Successive mutations in a minibinder against an HTH hxlR-type domain-containing protein

The target was an HTH hxlR-type domain-containing protein from Pseudonocardiaceae.

Target sequence: MTRLSVYVGIASGEAHEQRGCHVKMGDEKSLKRMWDLQNIFKGDWVPDIFVALSSGPLRRGELLEKIRSTQVPYGWSDSETHNLHDRVMGETLKRLETAEMVVHTRDERVFPPVSLYTLSPAAEEFFAALEPVVQWAEKHGDLIERVQQRRRHGEGDE

Starting binder sequence: QSALDDLIEVLRELIRILKSSDDEDAQILVEPLEEMLAQMEAAKNGKTPPPPRASSKSYDVRFKAAMKLLQDAMDLVRRLQ

In silico complex, binder last:
């Protein structure tokens, strides 16, 4: 039974570890930008919307149907994943429109005209930039499961 | 400013805050975000374009998982503030 004693290290006697005090959120614009981006990607259905629209324009009802019909359980969520409600999708779409990640247009080539949703050019760039994260997630499923377990068990942690 | 630049800046801030925390979940998330940041910085500098996205069920699942990981990192940083 051997234990490394840290008592010798304390003999130096300096307790000047005031590092946490320099957490400067003084760059107020960077903080606000981060919080705005967090709000953009908030919501369980944002990934599903991105994936569904990555193949091209869809009407609102087509988008809802595509998400409902292509849902697959992933270890990250434990909710009823096939029960996307139109109102929740609509709220999410509006947030994504405000952030310029989704473009909502009218298709005047049909009568009556219908609404179409597409990924914006910025969303396409973001989608492409996530490929390394996708590959990382495949390699470290055990780490993701550990975080997910902690989040599910401590849901009231917030 | 491109969407890639915006995400790089967010990732830098996320990593900085997570590293300064003693929270166990925060430390778990540092490595994936650092790897993500490195890849995005390489892409920004024209090193390697991302591979063409293949539409498949397996790819869609992995993409959703990566997005969820990013969402959880952002939520954790908000809680740490």
């Amino acid at each position: 039974m051997t234990r490394l004693s840290v008592y010798v290290g304390i003999a130096s006697g300096e307790a000047h570890e005031q590092r946490g005090c320099h957490v400067k959120m003084g760059d107020e614009k960077s903080l606000k930008r981060m919080w705005d981006l967090q709000n953009i990607f908030k919501g369980d259905w944002v990934p599903d919307i991105f994936v569904a629209l990555s193949s091209g324009p869809l009407r609102r009802g087509e988008l809802l149907e595509k998400i409902r019909s292509t849902q697959v359980p992933y270890g990250w969520s434990d909710s009823e994943t096939h029960n996307l409600h139109d109102r929740v999708m609509g709220e999410t779409l509006k947030r994504l429109e405000t952030a310029e990640m989704v473009v909502h247009t009218r298709d005047e080539r049909v009568f009556p005209p219908v609404s179409l949703y597409t990924l914006s050019p910025a969303a396409e760039e973001f989608f492409a930039a996530l490929e390394p994260v996708v590959q990382w997630a495949e390699k470290h499923g055990d780490l993701i499961e550990r975080v997910q377990q902690r989040r599910r068990h401590g849901e009231g942690d917030e | 400013q491109s969407a890639l630049d915006d995400l790089i800046e967010v990732l830098r801030e996320l990593i900085r805050i997570l590293k300064s925390s003693d929270d166990e979940d925060a430390q778990i998330l540092v490595e994936p975000l650092e790897e993500m940041l490195a890849q995005m910085e390489a892409a920004k500098n024209g090193k390697t374009p991302p591979p063409p996205r293949a539409s498949s069920k397996s790819y869609d699942v992995r993409f959703k998982a990566a997005m969820k990981l990013l969402q959880d990192a952002m939520d954790l940083v908000r809680r740490l503030q």

All structures and changes in binding described here were computed predictions, not measurements.

After Arg53Tyr/Tyr59Trp, the binder was predicted to hold the target about as tightly as the starting design, which remained the current lead. In helix 3, Trp59 kept the tyrosine's contacts with target Phe127 and Val134 and its hydrogen bond to Glu131. Binder loop position 53, previously without a stable contact, reached target Ser54 and Phe127. The added aromatic surface brought no evident benefit.

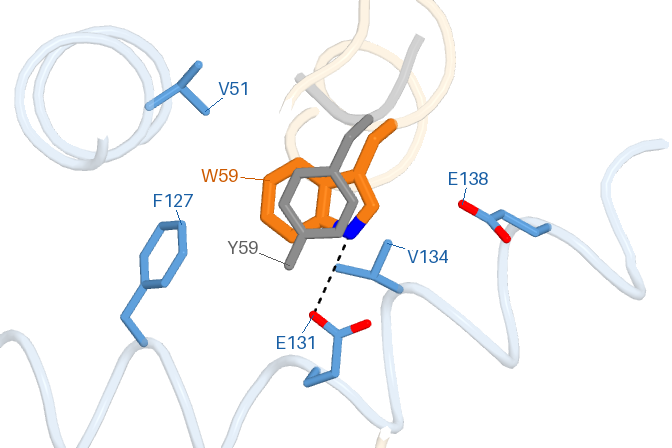
Binder Tyr59Trp, with the old side chain in gray, the new one in orange, and target residues including Phe127, Glu131 and Val134 in blue. Each close-up shows one of several predicted models, with close polar atoms joined by dashes; only those that persist from model to model count as bonds in the text.

Ala3Pro/Ser58Glu was predicted to bind better than the starting design and became the current lead. In helix 1, Ala3 had only grazed target Glu125, whereas proline rested against both Glu125 and Phe126. Proline is often tolerated at the start of a helix and may have added useful nonpolar contact. Binder position 58 made no lasting contact in either form, although the two effects were not separated.

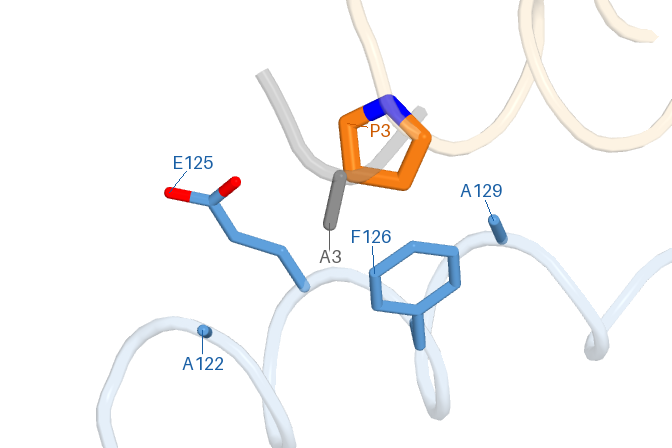
Binder Ala3Pro with target Ala122, Glu125, Phe126 and Ala129.

With Lys68Pro/Leu76Phe, modelled binding came out weaker than for the current lead, and neither mutation was kept. Pro68 touched target Trp76 but lost the lysine's hydrogen bond to the Asp44 backbone. Binder Leu76 had brushed target Arg151, and phenylalanine found no stable partner. Because proline lacks a backbone NH, placing it in the middle of helix 3 may also have distorted that helix.

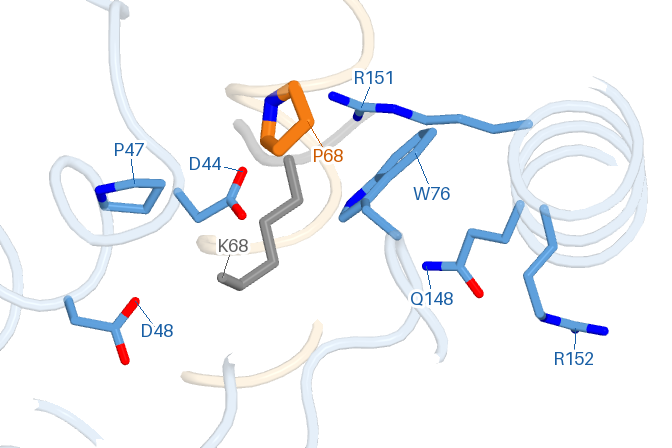
Binder Lys68Pro with target Asp44, Pro47 and Trp76.

Gln39Val/Val77Ile was expected to lower affinity relative to the current lead and was dropped. In helix 2, Val39 still met target Pro132 but gave up the glutamine's contact with Trp136 and hydrogen bond to Gln135. Binder Ile77 lay more fully against target Met34 than valine had, apparently without compensating.

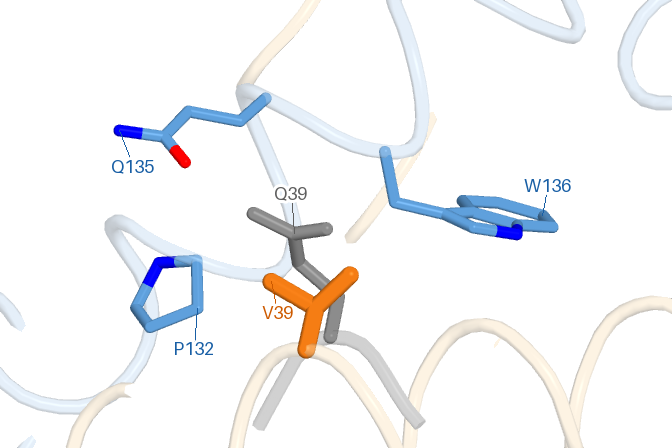
Binder Gln39Val with target Pro132, Gln135 and Trp136.

After Asp6Ile/Glu35Gln, the binder was predicted to grip the target more tightly than the current lead, which it replaced. Ile6 in helix 1 stayed against target Arg33 but lost the aspartate's salt bridge. Gln35 in helix 2 kept the glutamate's contact with target Trp136 and added a hydrogen bond to it. Neutral side chains generally cost less to bury than charged ones, which may have helped at either site.

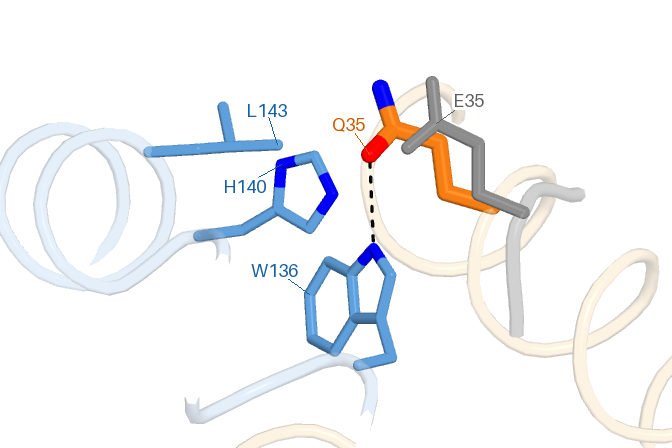
Binder Glu35Gln with target Trp136, His140 and Leu143.

Gln39Ala/Met67Phe/Val77Thr surpassed the current lead in predicted binding and was carried forward. In helix 3, Met67 had contacted target Phe41 and Pro47, and phenylalanine extended this to Val46 and Leu130. Binder Ala39 retained only target Pro132, and binder Thr77 drew back from target Met34. Better filling of the hydrophobic pocket by the ring was a plausible explanation, but that mutation was never tested alone.

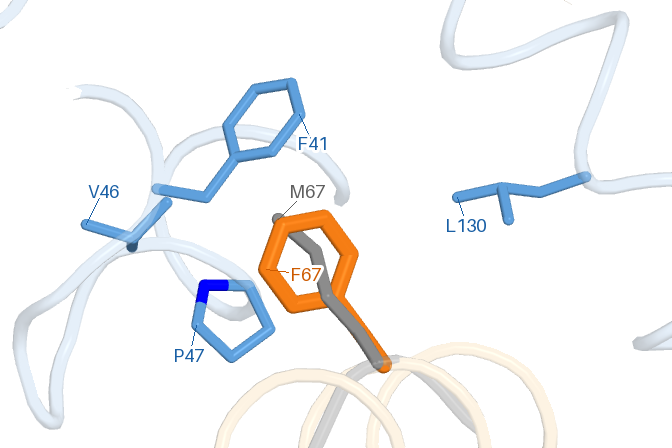
Binder Met67Phe with target Phe41, Val46, Pro47 and Leu130.

With Asp25Pro/Phe63Pro/Phe67Ser/Arg78Thr, computed binding was far weaker than for the current lead, and the design was discarded. It could not be placed reliably on the target, so its contacts were unknown. Binder Phe63 had sat among target Phe50, Val51, Phe127, Leu130 and Val134, one helical turn from binder Phe67. Binder Asp25 had paired with target Arg151, and binder Arg78 had lain on target Trp35 while hydrogen bonding to Gln38 and Asn39. Removing both rings and putting proline inside helix 3 probably dismantled the hydrophobic center of the interface.

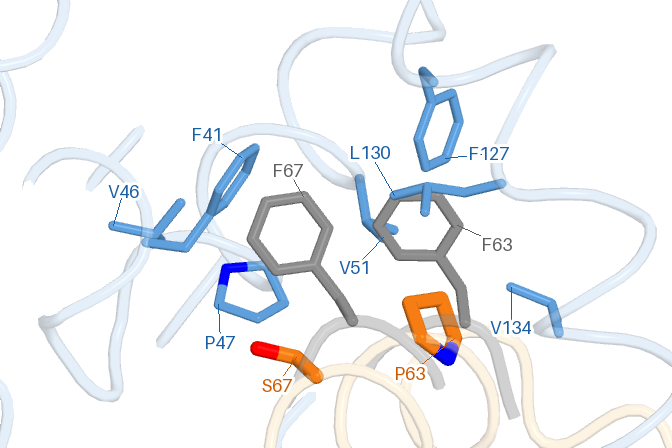
Binder Phe63Pro/Phe67Ser with target Phe41, Pro47, Val51, Phe127 and Leu130.

Pro52Ser/Arg62Gly/Lys68Arg was expected to leave affinity about unchanged, and the current lead stayed. Ser52 in the binder loop gained hydrogen bonding to target Glu131. Binder Arg68 formed a salt bridge with target Asp48, where lysine had only skimmed Asp44. Binder Gly62 lost most of the arginine's contact with target Ala137 and Glu138, so gains and losses may have cancelled.

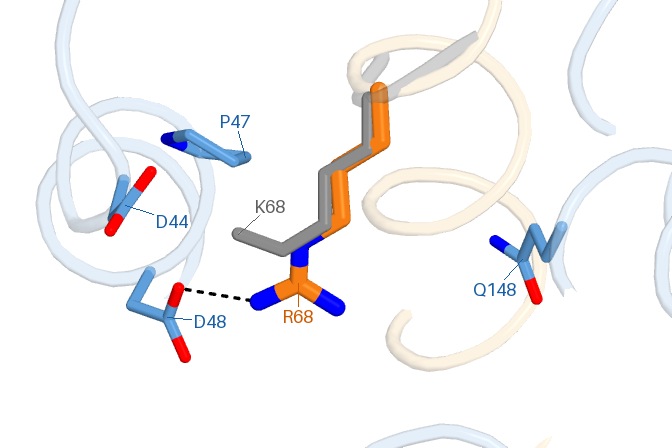
Binder Lys68Arg with target Asp44, Pro47, Asp48 and Gln148.

After Asp5Glu/Tyr59His/Arg62Gly/Ala66Gly, the modelled hold on the target was tighter than that of the current lead, and all four mutations were kept. His59 preserved the tyrosine's interactions with target Phe127, Glu131 and Val134, and its backbone gained a hydrogen bond to Glu138. Both glycines lay lightly against the target near Ala137, while binder position 5 still had no stable partner. Nearby, binder Val61 reached target Gln71 and binder Lys64 hydrogen bonded to target Thr70. Smaller side chains may together have let helix 3 seat more closely.

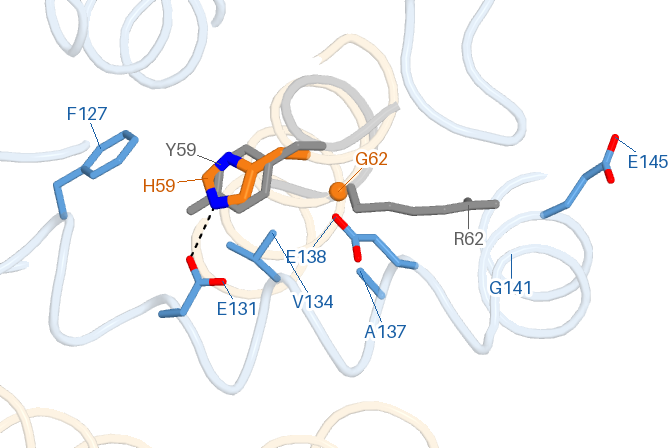
Binder Tyr59His/Arg62Gly with target Phe127, Glu131, Val134, Ala137 and Glu138.

Asp60Tyr/Met74Gln fell below the current lead in predicted binding and was rejected. Tyr60 kept the aspartate's contact with target Val51, reached Thr70 and Val72, and hydrogen bonded to Asp48. However, binder His59, Val61 and Lys64 lost interactions, suggesting that the ring shifted its neighbors. Further along helix 3, Gln74 kept target Gln38 but lost Leu37, a nonpolar partner probably better suited to methionine.

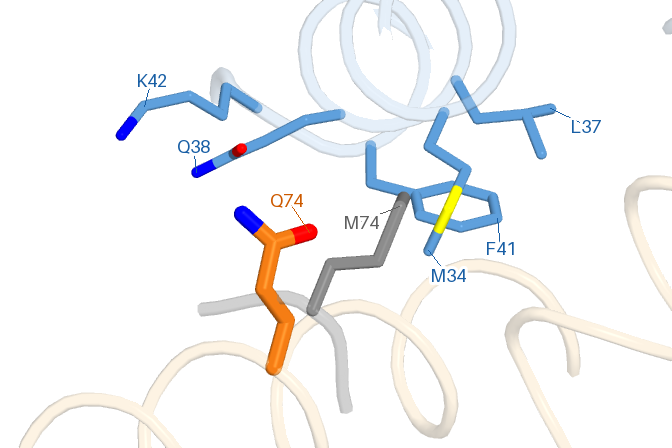
Binder Met74Gln with target Met34, Leu37, Gln38 and Phe41.

With Gln1Arg/Ile6Leu/Lys57Met/Glu58Tyr, predicted binding came out weaker, and the current lead was retained. Arg1 replaced a hydrogen bond to target Arg33 with a nearby positive charge, which was probably repulsive. Binder Leu6 kept target Arg33 and added Phe126, while binder positions 57 and 58 remained at the margin of the interface.

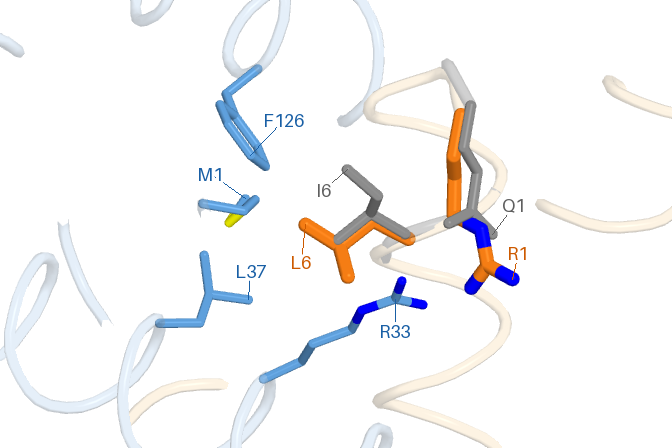
Binder Gln1Arg/Ile6Leu with target Arg33, Leu37 and Phe126.

Arg16Asn/Lys64Leu/Ala65Phe/Asp72Val was expected to lower affinity greatly relative to the current lead and was discarded. Binder Arg16, Lys64 and Asp72 had formed salt bridges with target Asp27, Asp48 and Arg151, respectively, and none survived. Leu64 lay against target Pro47, Asp48 and Val51 but could not reproduce the lysine's hydrogen bonds to Thr70 and Gln71. Binder Phe65 met target Trp76 and Ala137 instead of Tyr74 and Ile144. Nonpolar contact appeared to be a poor substitute for the charge pairs.

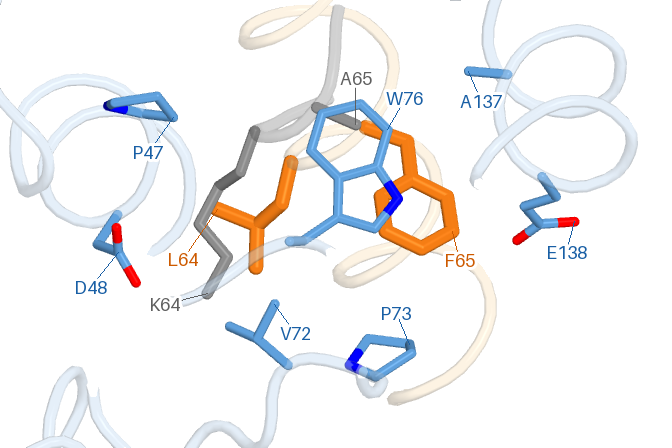
Binder Lys64Leu/Ala65Phe with target Pro47, Asp48, Trp76 and Ala137.

After Arg16Val/Met36Phe/Asp72Asn, the binder was predicted to hold on far more loosely than the current lead, which stayed. Phe36 in helix 2 touched target Val133 and Trp136, as methionine had. The salt bridges to target Asp27 and Arg151 were again lost, and binder Ile28 and Leu29 also left that arginine. Asparagine is close to aspartate in size, which pointed to a role for charge, although binder positions 16 and 72 were never changed separately and the bulkier Phe36 may have contributed.

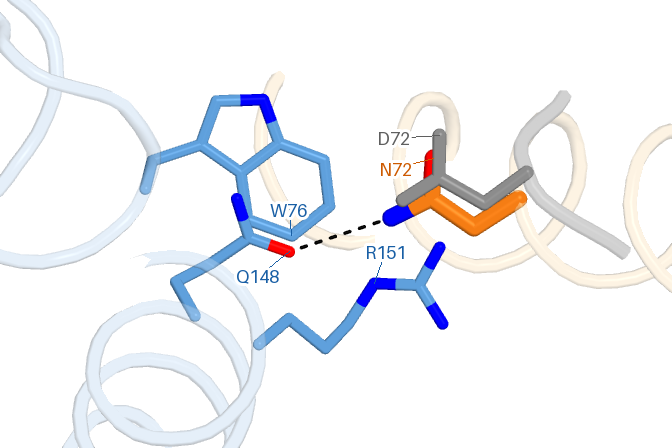
Binder Asp72Asn with target Trp76, Gln148 and Arg151.

Ser21Gln/Asp25Arg/Lys57His/Glu58Arg was roughly equivalent to the current lead in computed binding and was not adopted. The original residues had touched the target faintly at most. Binder Arg25 now reached target Gly154 and binder Arg58 reached target Glu138, while the other two made no stable contact. These peripheral sites seemed to tolerate even charge reversal.

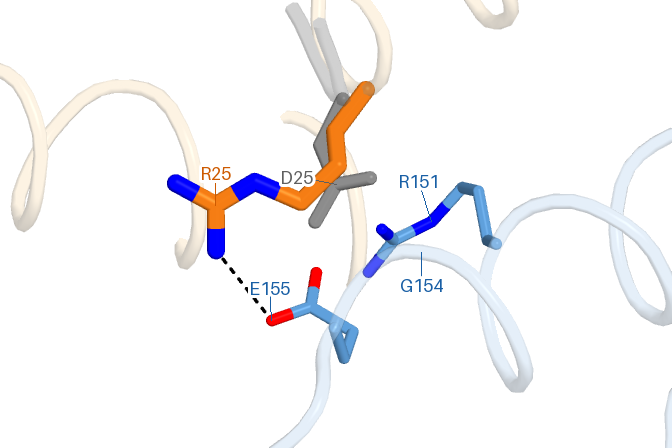
Binder Asp25Arg with target Arg151, Gly154 and Glu155.

With Glu9Gly/Asp60Ile, modelled binding was weaker than for the current lead, and both mutations were dropped. Gly9 lost the salt bridge to target Arg33, only grazed Ser30, and may have made binder helix 1 less stable. Binder Ile60 touched target Val51 as aspartate had, but contacts made by the adjacent binder His59 and Val61 were lost.

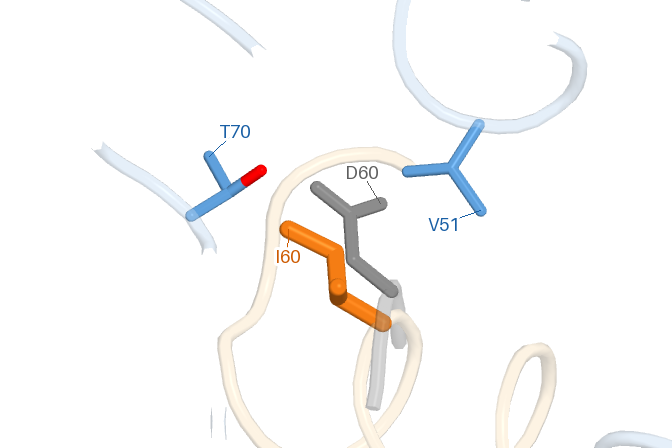
Binder Asp60Ile with target Val51 and Thr70.

Ser20Trp/Ile28Glu/Glu58Asp/Asp60Asn was expected to reduce affinity and did not displace the current lead. In helix 2, Ile28 had lain against target Val147, Arg150 and Arg151. Glutamate formed a salt bridge with Arg150 but left the others, possibly a poor trade for nonpolar packing. Binder Trp20 gained contact with target Met25, binder Asn60 stayed on target Val51, and binder Asp58 remained marginal.

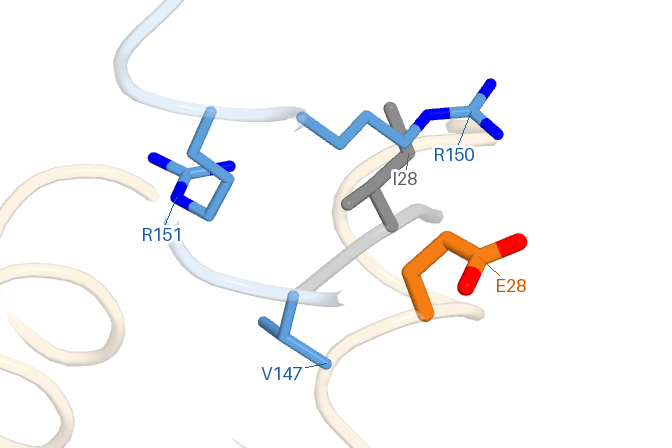
Binder Ile28Glu with target Val147, Arg150 and Arg151.

The best design overall carried Ala3Pro/Asp5Glu/Asp6Ile/Glu35Gln/Gln39Ala/Ser58Glu/Tyr59His/Arg62Gly/Ala66Gly/Met67Phe/Val77Thr. It was predicted to bind far better than the starting design, with a confidently modelled interface.

Final binder sequence: QSPLEILIEVLRELIRILKSSDDEDAQILVEPLEQMLAAMEAAKNGKTPPPPRASSKEHDVGFKAGFKLLQDAMDLTRRLQ

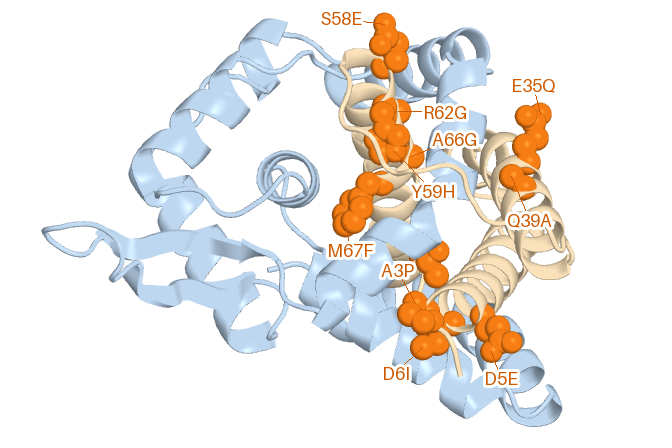
The whole final complex, with the target in pale blue, the binder in pale orange, and side chains that differ from the start as orange spheres.

Overall, the predictions favored an interface centered on binder helix 3, with Phe63 and Phe67 filling the hydrophobic surface around target Phe41, Pro47, Phe50 and Leu130. Around this center they favored complementary charges, with binder Glu9, Arg16, Lys64 and Asp72 facing target Arg33, Asp27, Asp48 and Arg151, respectively. The preferred binder also had nonpolar residues at positions 3, 6, 28 and 74, a neutral amide at 35 against target Trp136, and histidine at 59 together with glycines at 62 and 66. Because mutations were always made in groups, these individual preferences remained inferences.

The predictions disfavored designs that put proline within helix 3, removed the central aromatic rings or the surrounding salt bridges, or set a positive charge beside target Arg33. Every design that replaced binder Asp60 also fared worse, even when the new side chain reached more of the target.